A binder to this site must cover nonpolar side chains without stranding the charged and polar groups between them, which give up water as an interface forms. The target is a pyridoxamine 5'-phosphate oxidase putative domain-containing protein from Azospirillaceae, and the binder is a helical, 83-residue minibinder. Every structure and binding effect here is computed, not measured.

Target sequence: MVERTRSLSPALTAFLEGDVSLMLASRDAAGWPTLGRVLACDVSSDGGRLTVYLARTPNAALVAAVAETGQAALVVTKPSTHHSIQLKGRDAAVAPAGEGAAPVVAHHVTGFTRDVGLIGFSTAFSRTLMAHDPRDLAAVTFTPEAAFDQTPGPRAGDPVEP

Starting binder, the initial running best: MNEKELKEEFKKFEKMTPDQLVLLAFNYNIDGESKETLKILFKKIKKIFKKKVKKENPEDEIGKFFEFFFEGADPSFKEKFKK

Predicted complex (target, then binder):
């Protein structure tokens, strides 16, 4: 039986859309892991879907793996606190980024820059790490079917409700 | 994982960037591997990770960030909070 929620909690939504680091993983059909840094995450208005935006060309293997297997794992970490959540889905799909991607990416980059600034990382660092060609974006959309606490501590690896 | 499966996983690590190694460590934490297997995997990931972020300039912010981020993925990191 597959456990599903119709929507992410408001607390998780705020966390995902907040001042956080985002990384996406998949596996290709041969089982090889593919992984990359994500530029932004957007939660659908009903809370039931995640859309992440990433640079397409530097992440070609990851994008191909998602298209091939539909597997997605998103790790969301607030750098200043190490608070981390991982979200998994099996229905991931790749699409071109829409016109709405740019403002979502800009918002996330600003938030990420703010948070790593709290722990001593410069704006130049953030600009370098998050550098991308805005014409070379891909979107990956999936339903979060499982969530896990990844915050360092006694609960790391424990399932949580999405 | 048995010894043969571990060797195949280790080959994958050599081809990864520091960011990818951190994310891989997070993924192993929840993939249901035994605690013993996780220690073996993490030790190898850490060794390769440190080699890849090693720089002639220790002030490299990118390398510092990857090391900071890697601490969050380290399974042994949670024992530091049991004090």
């Amino acid at each position: 039986m597959v456990e599903r929620t119709r929507s992410l909690s408001p607390a998780l939504t705020a966390f995902l859309e907040g001042d956080v680091s985002l990384m996406l993983a998949s596996r290709d059909a041969a089982g090889w892991p593919t992984l990359g840094r994500v530029l932004a995450c957007d939660v659908s208005s009903d809370g039931g879907r995640l859309t992440v935006y990433l640079a397409r060309t530097p992440n070609a293997a990851l994008v191909a793996a998602v298209a091939e297997t539909g597997q997605a794992a998103l790790v969301v970490t607030k750098p200043s606190t190490h608070h981390s959540i991982q979200l998994k889905g099996r229905d991931a799909a790749v699409a071109p980024a829409g016109e709405g991607a740019a403002p979502v990416v800009a918002h996330h980059v600003t938030g990420f820059t703010r948070d790593v600034g709290l722990i001593g990382f410069s704006t130049a660092f953030s600009r370098t790490l998050m550098a991308h060609d805005p014409r070379d974006l891909a979107a990956v959309t999936f339903t979060p079917e499982a969530a896990f606490d990844q915050t360092p501590g006694p609960r790391a690896g424990d399932p949580v409700e999405p | 994982m048995n010894e043969k499966e571990l060797k195949e996983e280790f080959k994958k690590f050599e081809k990864m960037t520091p960011d990818q190694l951190v994310l891989l460590a997070f993924n192993y934490n929840i993939d249901g591997e035994s605690k013993e297997t996780l220690k073996i995997l993490f030790k190898k990931i850490k060794k390769i990770f440190k080699k890849k972020v090693k720089k002639e300039n220790p002030e490299d912010e990118i390398g510092k960030f990857f090391e900071f981020f890697f601490e969050g993925a380290d399974p042994s990191f949670k024992e530091k909070f049991k004090k």

Changes always refer to the binder.

## Design 1

The change p.Glu9Met replaces a helix 1 glutamate that has no stable target contact. The design scores level with the running best and is set aside. Met9 rests against target Trp32, a contact that seems to add little alone.

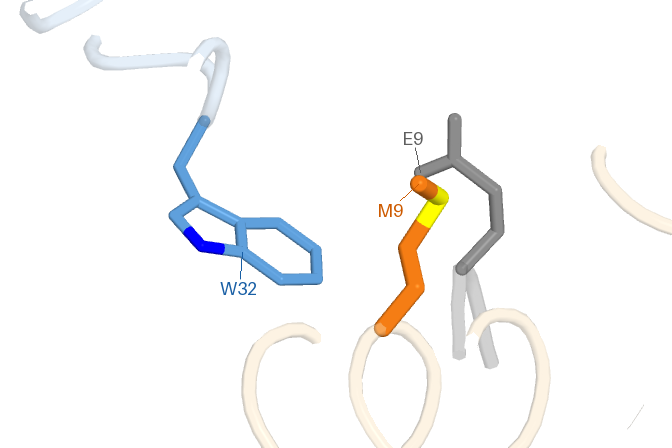
The change p.Glu9Met beside target Trp32, with the old side chain gray, the new one orange and the target blue. These views use one predicted model apiece and draw its polar contacts as dashes; the text goes by what most predictions agree on, which may be fewer bonds.

## Design 2

In p.Asp31Asn/p.Glu61Arg, Asp31 of helix 2 has no regular partner, while Glu61 of helix 4 hydrogen-bonds to target Ser122 and touches target Phe125. The pair ranks lower and is dropped. The model cannot place it reliably, so lost bonding to the serine is only a possible cause.

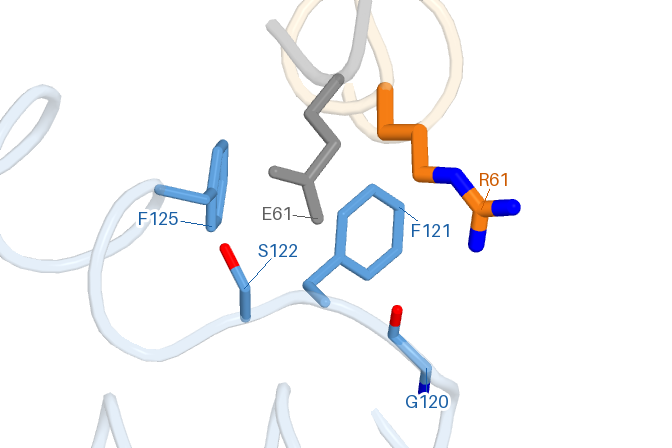
The change p.Glu61Arg, overlaid on the earlier pose, near target Phe121, Ser122 and Phe125.

## Design 3

Two helix 2 amides are replaced in p.Gln20Val/p.Asn27Ser. Gln20 hydrogen-bonds to the backbone of target Leu35, and Asn27 to target Gln86. By the model, this design is less likely to bind, and both amides stay. Its placement is uncertain, though valine's side chain cannot hydrogen-bond and serine may be too short.

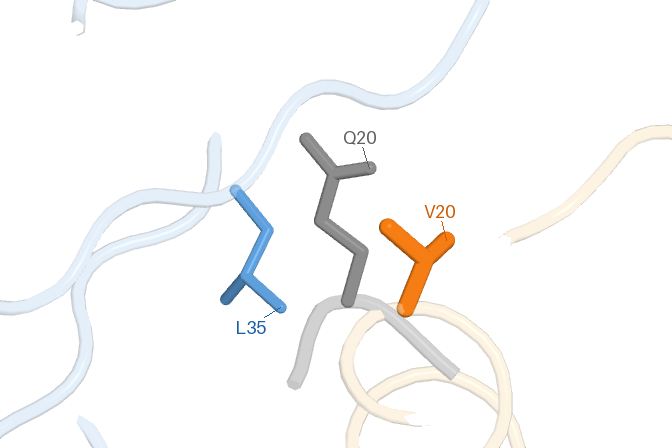
The change p.Gln20Val beside target Leu35.

## Design 4

With p.Leu23Gly, helix 2 loses a side chain that lies against target Met23, Leu24, Ala25, Leu35 and Val75. The design scores above the running best and replaces it. Gly23 only grazes target Met23 and Leu35, but binder Leu24 now reaches target Leu35, and binder Glu9 forms a salt bridge with target Arg27. Removing bulk may let the helix settle better against the target's strands.

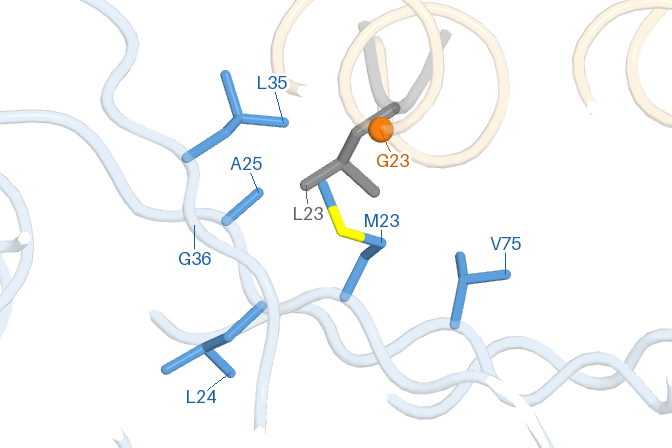
The change p.Leu23Gly facing target Met23, Ala25, Leu35 and Val75.

## Design 5

Before p.Asn27Leu/p.Phe77Gln, Asn27 touches target Ala25 and Val75 and bonds to target Gln86, while Phe77 of helix 4 meets target His82. The result ranks lower and is not kept. Leu27 retains only the alanine contact, and Gln77 brushes target Pro152 and Gly153. The missing hydrogen bond, the missing aromatic contact or both could be responsible.

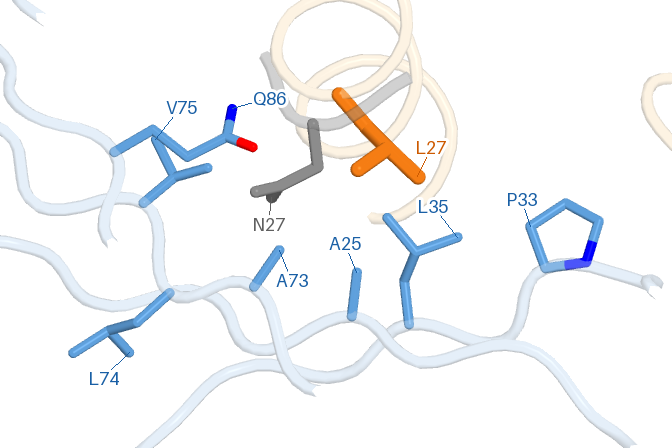
The change p.Asn27Leu among target Ala25, Val75 and Gln86.

## Design 6

The change p.Met16Val shortens a loop residue that contacts target Pro33 and Leu35. It scores far below the running best, so Met16 stays. No dependable bound structure emerges; perhaps branched valine lacks methionine's reach and flexibility.

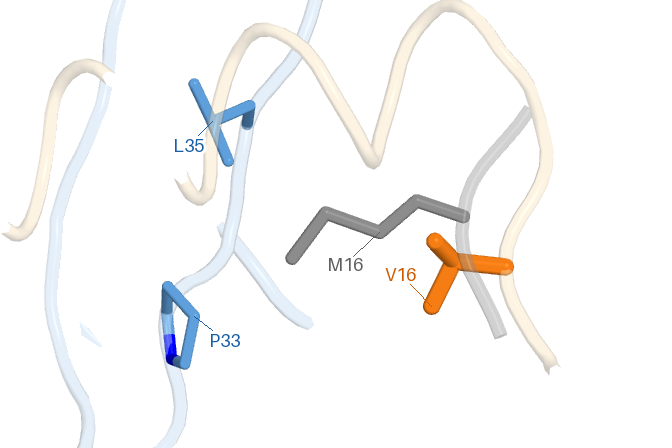
The change p.Met16Val, overlaid on the earlier pose, beside target Pro33 and Leu35.

## Design 7

In p.Glu9Met/p.Lys12His, both positions lie on helix 1. Glu9 pairs with target Arg27, while Lys12 sits near that same positive charge, touches target Trp32 and Pro33, and bonds to the backbone of target Gly31. The design ranks higher, and both changes carry forward. Met9 and His12 each contact the tryptophan and proline, and His12 bonds to the proline's backbone. Since Met9 alone makes no difference in design 1, the gain probably involves His12, perhaps through relief of charge repulsion.

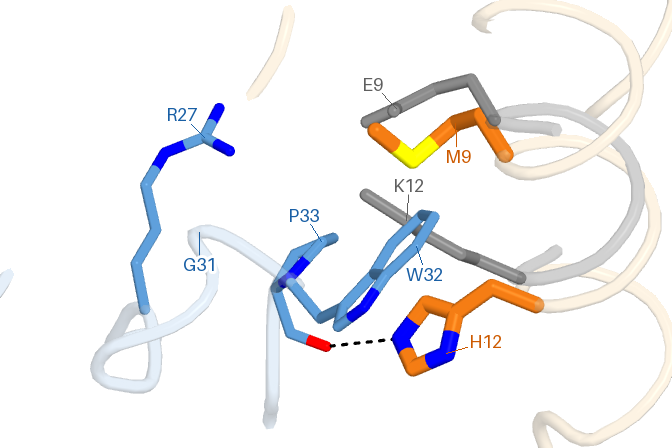
The changes p.Glu9Met/p.Lys12His near target Arg27, Gly31, Trp32 and Pro33.

## Design 8

Helix 2 receives p.Phe26Gln/p.Asp31Leu. Phe26 touches target Val75 and bonds through its backbone to target Gln150; Asp31 only skims target Arg27 and Lys88. The model finds this design more likely to bind, making it the running best. Gln26 preserves the old contacts, Leu31 meets target Pro33, and binder Ile30 gains a backbone hydrogen bond to target Arg27. Extra nonpolar cover for the proline may help, although neither change is isolated.

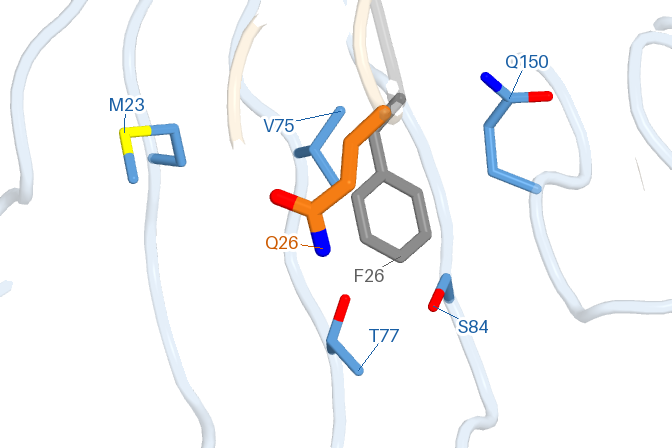
The change p.Phe26Gln near target Met23, Val75 and Gln150.

## Design 9

The pair p.Met9Gly/p.Phe66Ala trims Met9, which lies on target Trp32 and Pro33, and helix 4's Phe66, which meets target Leu129. It ranks far lower and is discarded. Gly9 hardly reaches the tryptophan, and Ala66 has no lasting contact. Lost hydrophobic burial is a likely cause, and glycine may also loosen helix 1.

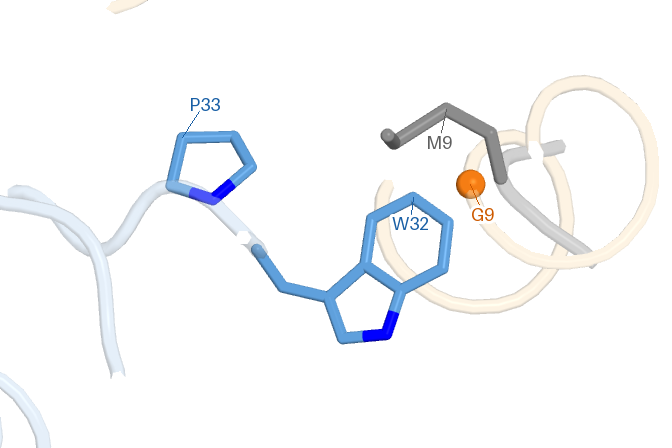
The change p.Met9Gly beside target Trp32 and Pro33.

## Design 10

In p.Leu24Lys/p.Phe65Tyr, Leu24 of helix 2 starts against target Pro33 and Leu35, and Phe65 of helix 4 among target Phe112, Phe121, Phe125 and Leu129. The design scores far below the running best, which stands. Both new residues keep those neighbours, and Tyr65 adds a hydrogen bond to target Arg37. Burying a charge or a hydroxyl in such oily surroundings may cost more than that bond returns.

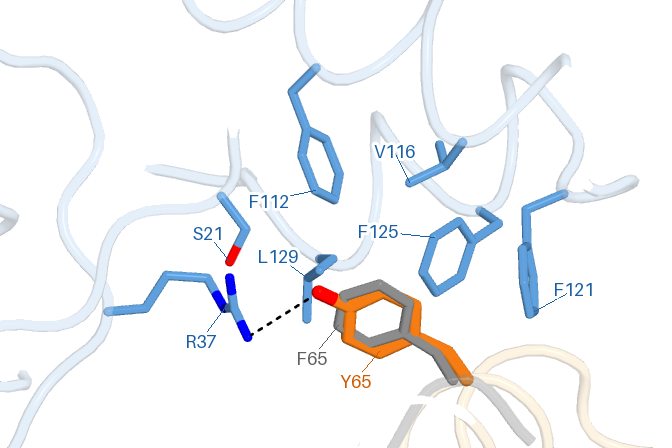
The change p.Phe65Tyr among target Arg37, Phe112, Phe121, Phe125 and Leu129.

## Design 11

Helix 4 takes p.Phe69Glu/p.Glu79Phe. Phe69 contacts target Ser21, Thr77 and Pro79, while Glu79 just grazes target Gly153 and Pro154. This version ranks higher and becomes the running best. Glu69 forms a salt bridge with target Arg37, and Phe79 touches target Ala156. Charge pairing, added loop contact or both plausibly explain the gain.

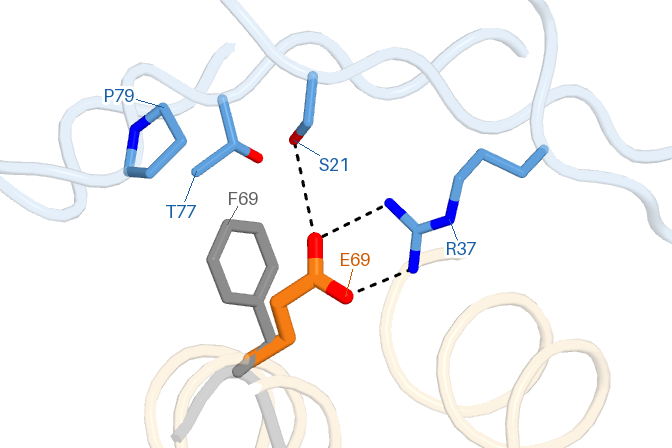
The change p.Phe69Glu near target Ser21, Arg37, Thr77 and Pro79.

## Design 12

Before p.Leu31Ser/p.Lys78Leu, Leu31 touches target Pro33 and bonds through its backbone to target Arg27. Lys78 of helix 4 lies along a target loop, hydrogen-bonding to its Gln150 and Gly153. Binding is less likely, by the model, and the pair is dropped. Ser31 holds no steady contact, and Leu78 keeps only target Ala156, so either loss could matter.

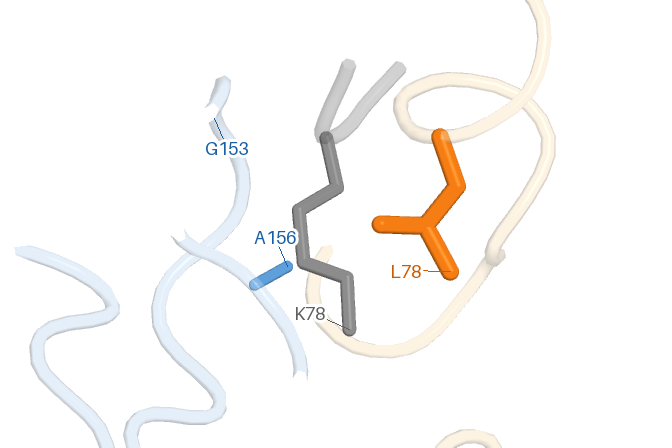
The change p.Lys78Leu near target Gly153 and Ala156, with the old binder overlaid on the new pose.

## Design 13

In p.Gly23Trp/p.Lys82Ala, Gly23 scarcely meets target Met23 and Leu35, whereas Lys82 of helix 4 engages target Pro154 and Ala156 and pairs with target Asp158. The design ranks far lower and is not retained. Trp23 contacts target Met23, Ala25, Leu35 and Val75, but the binder shifts, and its Met9 and Met16 leave target Pro33. Ala82 has no stable partner. Crowding at position 23 would fit design 4, though the lost salt bridge may contribute.

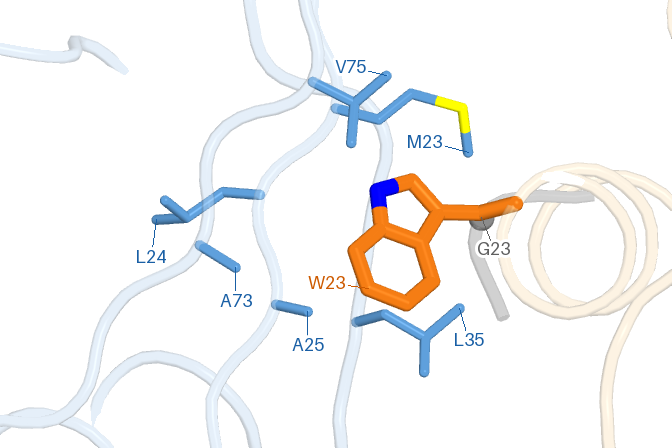
The change p.Gly23Trp facing target Met23, Ala25, Leu35 and Val75.

## Design 14

The pair p.Gly72Ile/p.Phe81Tyr alters helix 4, where Gly72 skims target His82, Gln150 and Pro152, and Phe81 rests on target Gly153. The design scores about the same, leaving the running best in place. Ile72 meets the histidine and proline, while Tyr81 makes only glancing contact and binder Gln20 loses its bond to target Leu35. Gains and losses may cancel.

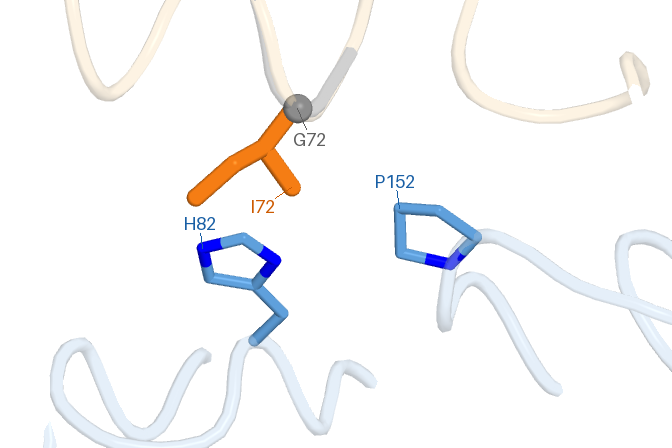
The change p.Gly72Ile beside target His82 and Pro152.

## Design 15

In p.Phe68Tyr/p.Pro75Glu, also on helix 4, Phe68 touches target Pro79, His82 and Ile119, and Pro75 has no consistent partner. The design scores above the running best and is kept. Tyr68 preserves the ring's contacts and bonds to the backbone of target Pro79, while Glu75 meets target Pro152. A satisfied hydroxyl may help, as may removing proline from a helix.

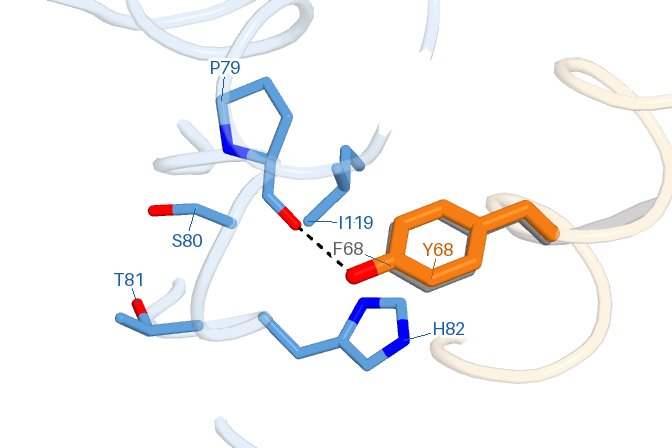
The change p.Phe68Tyr among target Pro79, His82 and Ile119.

## The resulting binder

Design 15 is the overall best and ranks far higher than the start. It carries p.Glu9Met/p.Lys12His/p.Leu23Gly/p.Phe26Gln/p.Asp31Leu/p.Phe68Tyr/p.Phe69Glu/p.Pro75Glu/p.Glu79Phe, and its interface is confidently predicted.

Final sequence: MNEKELKEMFKHFEKMTPDQLVGLAQNYNILGESKETLKILFKKIKKIFKKKVKKENPEDEIGKFFEYEFEGADESFKFKFKK

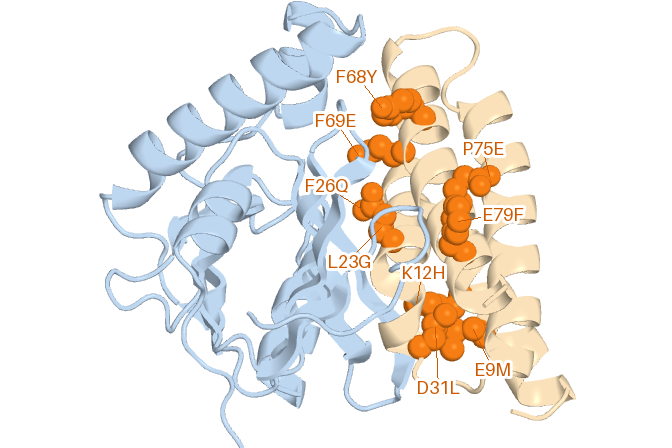
The final complex, with the target pale blue, the binder pale orange and side chains that differ from the start as orange spheres.

## What this target wants

Around target Trp32, Pro33 and Leu35, the predictions favor uncharged cover from binder Met9, His12, Met16, Leu24 and Leu31. Against the target's strands, they favor glycine at binder position 23, flanked by the hydrogen-bonding amides Gln20 and Asn27.

On helix 4, they favor Phe65 and Phe66 against the target's hydrophobic helical residues, with polar groups where partners wait: Glu61 for target Ser122, Tyr68 for the backbone of target Pro79, and Glu69 for target Arg37. Binder Glu75 and Phe79 cover the loop around target Pro152.

Most of these preferences rest on paired changes. The clearest things to avoid are leucine-sized bulk at binder position 23 and valine at 16. More tentatively, the predictions disfavor trimming positions 9 and 66 together, adding polarity at 24 and 65 together, and removing established hydrogen bonds.